# Tuning an antibody Fv against FlhD

The target was the flagellar transcriptional regulator FlhD from Ralstonia pickettii.

Target sequence: MDTQDIVSEISELNLTYLMLAQQMLAKDRDAALFRLGISEELADILLTMSPAQIVKLASTNMMLCRFRFDDHAILGLVTQPHRDKGLQQSQMSILLARQAVEQIS

Starting Fv, numbered sequentially along each chain: VH: QVQLVQSGAEVKKPGSSVKVSCKASGGTYSHLIIHWVRQAPGQGLEWMGIIYSFYDEAYYNQRFKGRVTITADESTSTAYMELSSLRSEDTAVYYCARTKLGPGSAGVLNVWGQGTLVTVSS VL: DIVMTQTPLSLSVTPGQPASISCRSSQSVVDDDGDTYLHWYLQKPGQSPQLLIYEVSNRASGVPDRFSGSGSGTDFTLKISRVEAEDVGVYYCMQSVQTPYTFGQGTKLEIK

Here is the predicted structure of the unmutated complex.
């Protein structure tokens, strides 16, 4: 995969992410805010964007989504061998719910 | 690779309708962003409209308002353009086209179907 | 609607010589972010159009470097440094800054 293909794949991933985010917000705002980890201000902006605006925002060489994890504690929980995978998921959900909500810019 | 394959040529009488299909293949996406462009014999290109299948939203060139309907079916990866109340000046090749997205390429038509000739004659 | 005007409408060129096509828009094709949505397409005889240049000066994949685009605001130019037989066809400029998207009338390039 050459550089041009990678950059195109980044843009397509951004498009899929933004379209899904809009759909989630339109269907259940509170659940979407929790799952996306975004501020209410950013959510309101996303909901007002037209399809053409979404496509333009997606058309960049930078990924718009990033790791929601902010430190090694969360990654340590996921990479450790565990007998109790249900507990591991619960611990991750608790840690993510306590992270600061991502702000516009 | 992503390809757009259109339905075959059609001969129609004035006052009837035509529906041209455009099937996207070779890609991995379920959503379609498809433009329709026509070209009358010996003439230039004319943009007719666009469908965003994920949103189920179409936008039209006002010149065709009321006569053109653009739709899409994500389950078959197929877009459709229907032109009603056909006149002889609607004789043209009808193309579908899409954007393979990349930086700065929003609104760019970089993948084209083979074209569908629609002939309207008495 | 933004009107796109191409000159010349027909061009006959000896192989190996340069060619230049002008495109003028009736209003700016630059959006609020400063991006210029002016593109060039080539339609070879009997074929569908194909993208040649996007956003003024970016060559599409597989387009030889003898093709170049330039311009700003409302005035744009496509240049072919050395015309080859395979370059025969009709060249269209297009704006995609606002709907309806509009094309120029086309410039037919022939080998003399």
């Amino acid at each position: 995969m050459d550089t041009q293909d990678i950059v195109s794949e980044i843009s397509e991933l951004n498009l899929t992410y933004l379209m899904l985010a809009q759909q989630m917000l339109a269907k259940d705002r509170d659940a979407a805010l929790f799952r996306l980890g975004i501020s209410e201000e950013l959510a309101d902006i996303l909901l007002t964007m037209s399809p053409a605006q979404i496509v333009k925002l997606a058309s960049t060489n930078m990924m718009l989504c990033r790791f929601r994890f902010d430190d090694h504690a969360i990654l340590g929980l996921v990479t450790q061998p565990h007998r109790d995978k249900g507990l591991q998921q619960s611990q991750m959900s608790i840690l993510l719910a306590r992270q600061a909500v991502e702000q516009i810019s | 690779q992503v390809q757009l394959v259109q339905s075959g040529a059609e001969v129609k009488k004035p006052g009837s309708s035509v529906k041209v299909s455009c099937k996207a293949s070779g890609g991995t996406y379920s959503h379609l962003i498809i433009h329709w462009v026509r070209q009358a014999p010996g003439q230039g290109l004319e943009w007719m409209g666009i469908i965003y299948s994920f949103y189920d939203e179409a936008y039209y060139n006002q010149r065709f308002k009321g006569r053109v309907t653009i739709t899409a079916d994500e389950s078959t990866s197929t877009a459709y353009m229907e032109l009603s109340s056909l006149r002889s000046e609607d004789t043209a090749v009808y193309y579908c086209a899409r954007t393979k997205l990349g930086p700065g390429s929003a609104g760019v038509l970089n993948v084209w179907g083979q074209g569908t000739l629609v002939t309207v004659s008495s | 609607d933004i009107v796109m005007t191409q000159t010349p409408l027909s061009l006959s060129v000896t192989p190996g010589q340069p060619a230049s096509i002008s495109c003028r828009s009736s209003q700016s094709v630059v959006d609020d972010d400063g991006d210029t949505y002016l593109h060039w397409y080539l339609q070879k005889p009997g074929q569908s159009p194909q993208l040649l240049i996007y956003e003024v000066s970016n060559r599409a994949s597989g387009v030889p470097d003898r093709f170049s685009g330039s311009g700003s605001g409302t005035d744009f130019t496509l240049k072919i440094s050395r015309v080859e037989a395979e370059d025969v066809g009709v060249y269209y400029c297009m704006q995609s800054v606002q709907t309806p998207y509009t094309f120029g009338q086309g410039t037919k390039l022939e080998i003399k």

All structures and outcomes here came from computed predictions, not from measurements.

## 1. VH A106Y and VL Y37W

VH A106, in CDR-H3, rested against target V55, while VL Y37, in CDR-L1, only grazed target K56. The predicted call on enlarging both was slightly reduced binding, so the starting design remained the current lead. The variant could not be placed reliably on FlhD, which left no contacts to interpret.

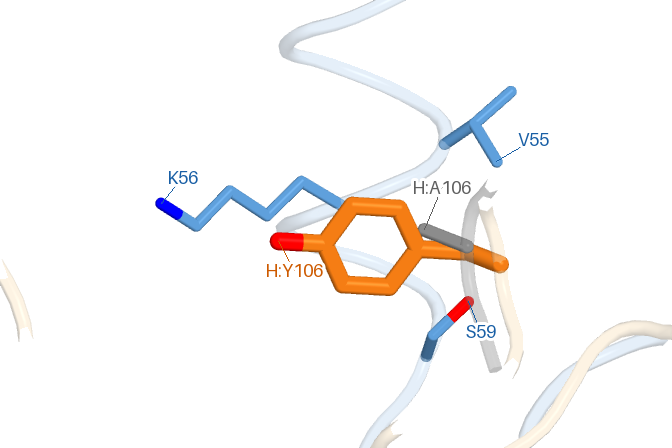
VH A106Y near target V55, K56 and S59, with the old side chain gray, the new one orange and target residues blue. Here and below, any dashes link polar atoms that lie close in one sampled model; only those that persist from model to model count as bonds in the text.

## 2. VH F54H and P103T

VH F54, in CDR-H2, lay against target M19 and Q23, and VH P103, in CDR-H3, touched target V7, T60 and N61. Against the current lead, predicted binding was about equivalent, and neither swap was kept.

The histidine held on to target M19, but the threonine found no lasting partner. VH H31 gained hydrogen bonds to target T16 and the E12 backbone, while VH R98 lost its salt bridge to E12. Gains and losses may have cancelled.

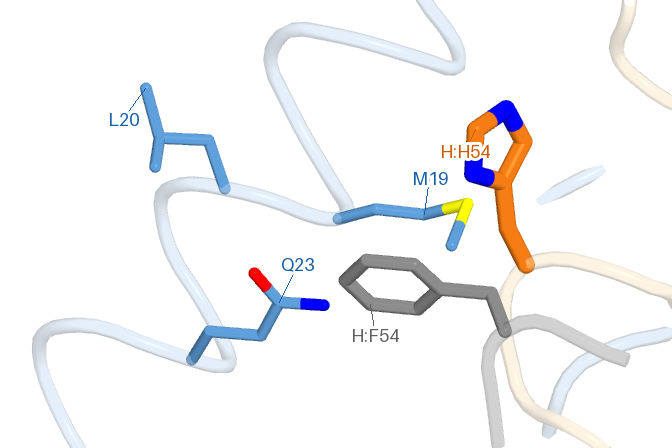
VH F54H with target M19, L20 and Q23.

## 3. VH P103I and A106D

Both swaps fell in CDR-H3, replacing the proline beside target V7, T60 and N61 and the alanine on target V55. With this pair, the Fv ended up binding about as well as before in the prediction, and the lead stood.

The isoleucine reached target Q4, and the aspartate still touched V55. VH H31 again gained a hydrogen bond to target T16 as the VH R98 salt bridge disappeared, suggesting another even trade.

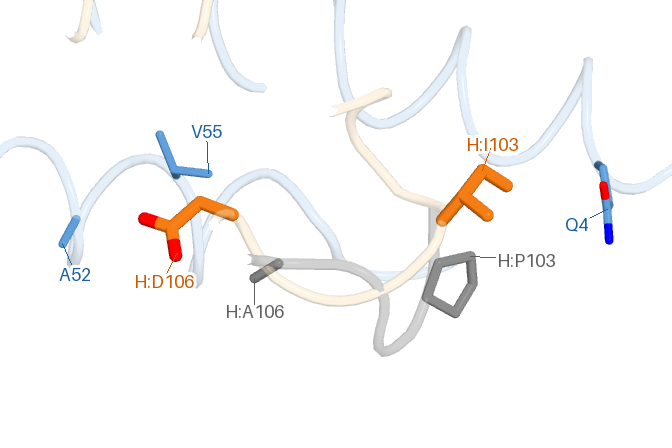
VH P103I and A106D with target Q4, A52 and V55, the old binder superimposed on the new pose.

## 4. VH H31R and P103F

VH H31, in CDR-H1, sat on target L15 and M19, and VH P103 still met target V7, T60 and N61. The predicted call was enhanced binding, and both swaps entered the current lead.

VH R31 formed a salt bridge with target E12, hydrogen-bonded to T16 and lay along L15 and T16. Arginine suits such a patch, offering a long aliphatic stem to the leucine and a charged tip to the glutamate. VH R98 gave up its own bridge to E12, VH Y29 gained a hydrogen bond to target E9, and VH F103 merely brushed target S59. The contacts pointed toward the arginine, but this variant could not separate the swaps.

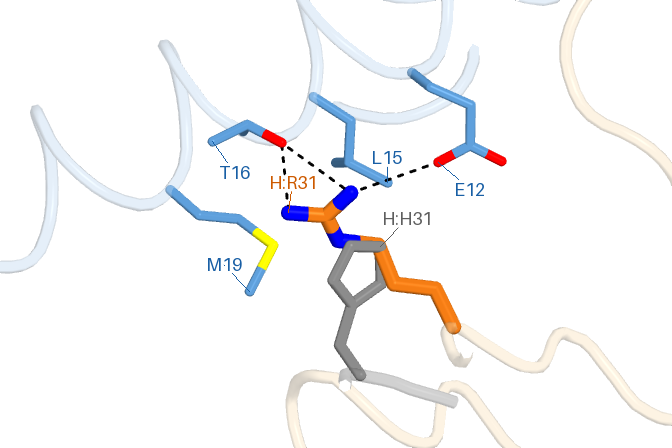
VH H31R with target E12, L15, T16 and M19.

## 5. VH Y29K and A106F

VH Y29, in CDR-H1, hydrogen-bonded to target E9 and leaned on E9 and E12; VH A106 now only skimmed target V55. Compared with the current lead, the variant was computed to be roughly equivalent and was set aside.

The lysine made no stable contact despite the nearby glutamates, while the phenylalanine settled on target A52. That packing may have offset the loss of the tyrosine.

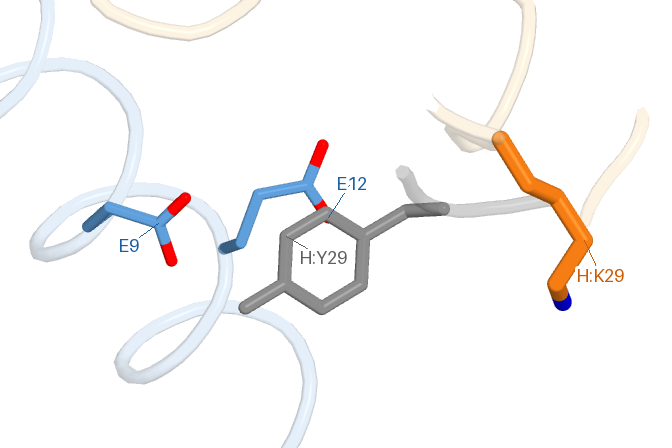
VH Y29K with target E9 and E12.

## 6. VH F54I and Y55F

In CDR-H2, VH F54 covered target L15, M19 and V55, while VH Y55 hydrogen-bonded to target Q22 and nestled against Q22, P51 and I54. As for these swaps, the Fv was predicted to bind worse, and both were dropped.

Both new side chains touched target L15 and M19, and the phenylalanine retained P51 and I54. However, the isoleucine did not reach target V55, the Q22 hydrogen bond went with the hydroxyl, and VH Y29 lost its bond to target E9. Any of these losses could have contributed.

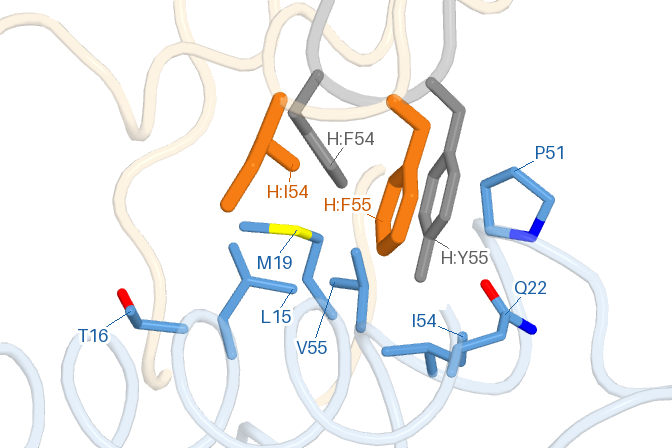
VH F54I and Y55F with target L15, M19, Q22, P51, I54 and V55.

## 7. VH Y55Q and VL D31W

This variant replaced the tyrosine on target Q22, P51 and I54, along with a CDR-L1 aspartate that formed a salt bridge with target K56. The computed call was reduced binding, leaving the lead unchanged.

Glutamine preserved the hydrogen bond to target Q22 but not the ring's packing. Tryptophan found no steady partner, and target K56 lost both that salt bridge and its hydrogen bond from VL Y37. Thinner packing and a less well-paired lysine plausibly shared the blame.

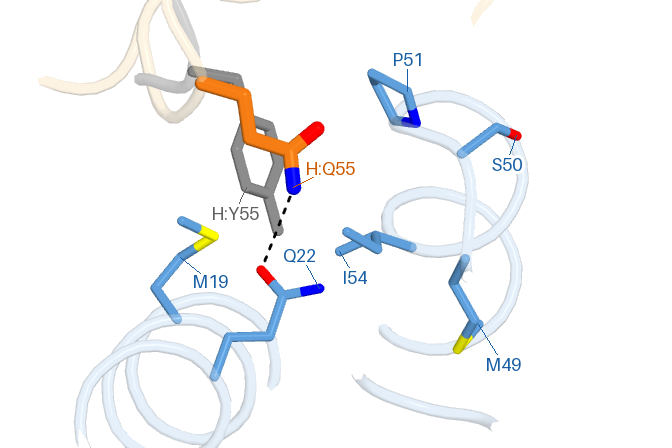
VH Y55Q with target M19, Q22, P51 and I54.

## 8. VH Y29F and R31H

VH Y29 offered its hydroxyl to target E9, and VH R31 engaged target E12, L15 and T16. Against the current lead, modelled binding was slightly weaker, so neither swap stayed.

Phenylalanine kept only target E12. Histidine touched target E12, L15 and M19 and still hydrogen-bonded to T16, but the salt bridge was gone. A new bond from the VH S30 backbone to target E12 may have softened the loss.

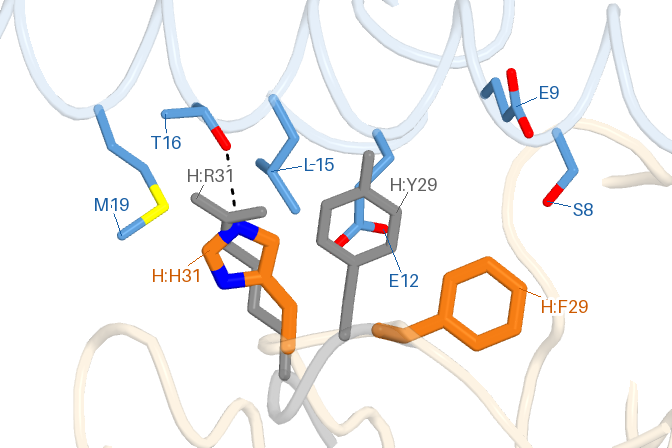
VH Y29F and R31H with target E9, E12, L15, T16 and M19.

## 9. VH Y55L and VL D33Y

VH Y55 spanned target Q22, P51 and I54, and VL D33, in CDR-L1, formed a salt bridge with target K56. Here the Fv ended up with about the same predicted binding, and the lead was retained.

Leucine met target M19 and P51, while the new tyrosine only grazed target Q53 and K56. Fresh contacts from VH F103 to target Q4 and V7 may have compensated. Apparently neither the Q22 hydrogen bond nor this particular salt bridge was indispensable.

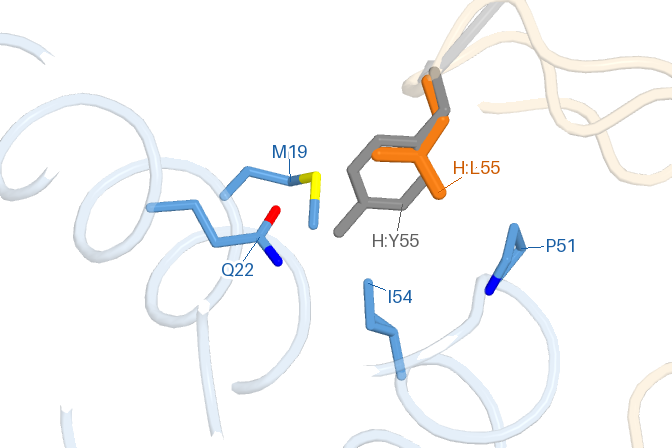
VH Y55L with target M19, Q22, P51 and I54.

## 10. VH K100L and L109M

Neither VH K100 nor VH L109, both in CDR-H3, had a persistent contact with FlhD. The predicted call was slightly enhanced binding, and the variant became the current lead.

The replacements did not engage the target either, although VH F103 picked up target Q4 and VH A106 picked up target A52. A subtle shift of the loop was a possible explanation.

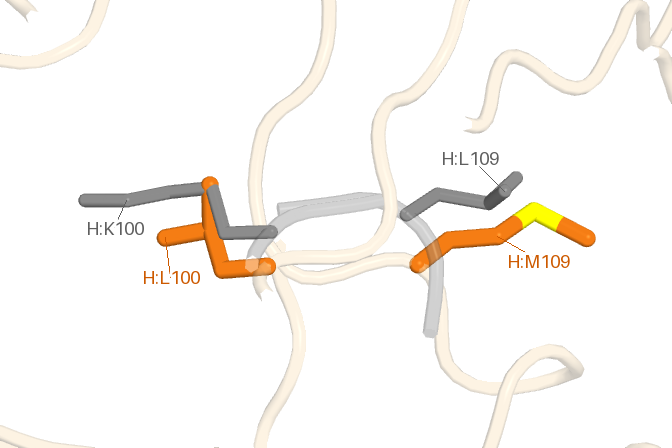
VH K100L and L109M, with no target residue near enough to draw.

## 11. VH S30N and N110H

VH S30, in CDR-H1, and VH N110, in CDR-H3, likewise lacked steady target partners. Against the current lead, predicted binding was stronger, and both swaps were carried forward.

Neither new residue made a lasting contact. VH Y55 gained target M19 and VH A106 lost target A52, changes that did not really explain the improvement.

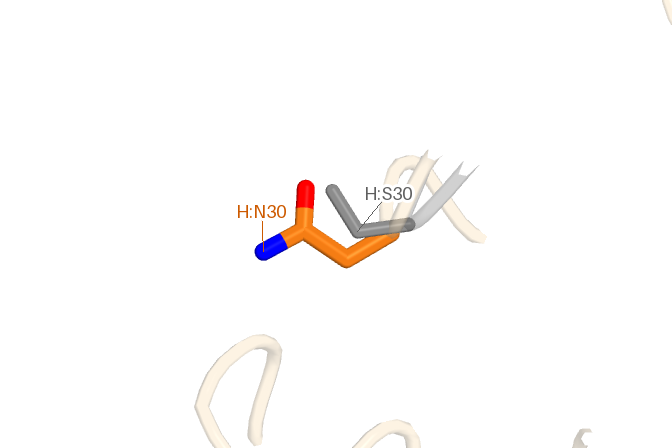
VH S30N, with no target residue near enough to draw.

## 12. VH Y52F and Y55I

In CDR-H2, VH Y52 lay over target P51, A52 and V55, and VH Y55 touched target M19, P51 and I54 while hydrogen-bonding to Q22. As for this pair, the modelled Fv ended up binding worse, and the lead held.

Phenylalanine preserved the contacts at VH 52, whereas isoleucine kept only target P51. That suggested a poorer fit at VH 55, where the tolerated leucine had also reached target M19, though neither swap was tested alone.

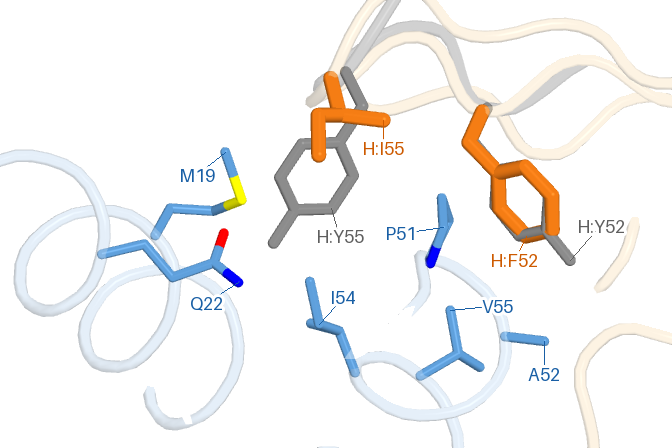
VH Y52F and Y55I with target M19, Q22, P51, A52, I54 and V55.

## 13. VH R31H and F103P

These swaps restored starting residues, removing the arginine on target E12, L15 and T16 and the phenylalanine on target Q4 and V7. The predicted call was greatly reduced binding, and the reversions were discarded.

Histidine returned to target L15 and M19 without the arginine's salt bridge or hydrogen bonds, and proline touched target V7 and T60. Variant 8 also carried VH R31H but suffered only slightly, so the proline, the missing T16 bond or the altered background may have mattered here.

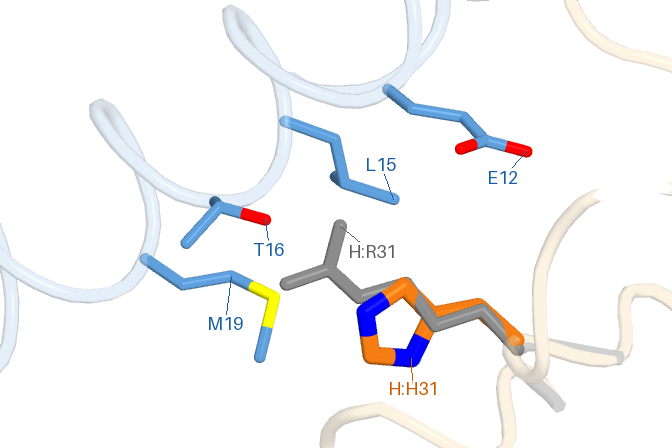
VH R31H with target E12, L15, T16 and M19.

## 14. VH R31E and A106F

VH R31 paired with target E12 and contacted L15 and T16, while VH A106 rested on target V55. Against the current lead, computed binding was far weaker, and neither swap was kept.

The glutamate still touched target L15 but put a negative charge beside E12, and the phenylalanine leaned on target K56. Since VH A106F had been tolerated in variant 5, albeit in different company, charge reversal seemed the likelier cause.

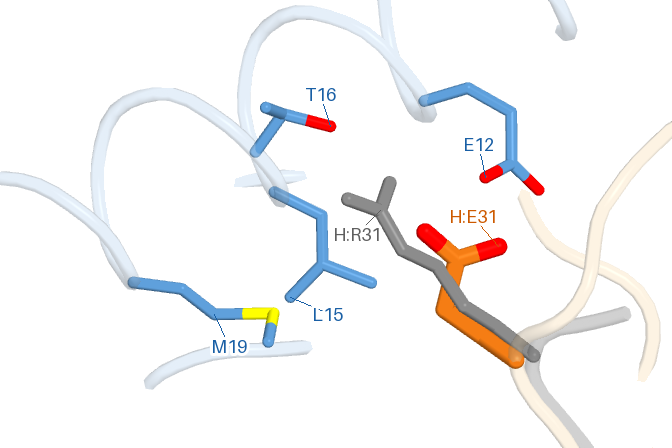
VH R31E with target E12, L15, T16 and M19.

## What FlhD asked of a binder

The best design was variant 11, carrying VH S30N, H31R, K100L, P103F, L109M and N110H. It was predicted to bind far better than the start, with moderate confidence in the modelled interface.

Final Fv: VH: QVQLVQSGAEVKKPGSSVKVSCKASGGTYNRLIIHWVRQAPGQGLEWMGIIYSFYDEAYYNQRFKGRVTITADESTSTAYMELSSLRSEDTAVYYCARTLLGFGSAGVMHVWGQGTLVTVSS VL: DIVMTQTPLSLSVTPGQPASISCRSSQSVVDDDGDTYLHWYLQKPGQSPQLLIYEVSNRASGVPDRFSGSGSGTDFTLKISRVEAEDVGVYYCMQSVQTPYTFGQGTKLEIK

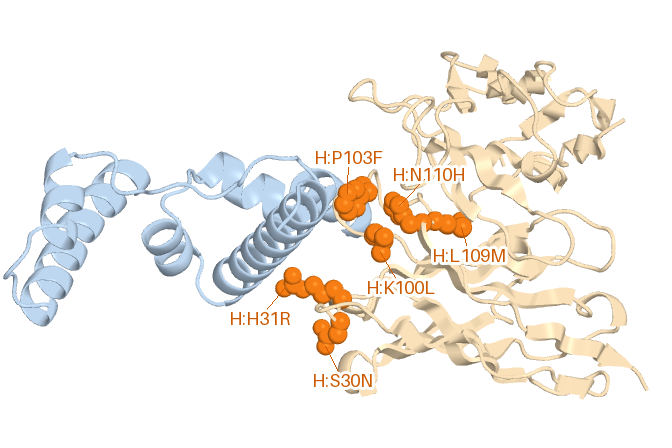
The final complex, with FlhD pale blue, the Fv pale orange and side chains that differ from the start as orange spheres.

The predictions favored a long, positively charged hydrogen-bond donor at VH 31, facing target E12 and T16, together with phenylalanine at VH 103 near target Q4 and V7. They also favored broad coverage of the hydrophobic surface around target L15, M19, P51 and V55, supplied by aromatics at VH 52, 54 and 55 and by VH L101. Target K56 was met by VL D31, D33, D35 and Y37, although VL D33 appeared replaceable. Paired swaps at loop positions without direct contacts helped too, for unclear reasons.

Because every swap came with a partner, the cautions remained inferences. The predictions argued against an acid beside target E12, against side chains at VH 55 that gave up most of its packing, and more tentatively against tryptophan in the VL cluster around target K56.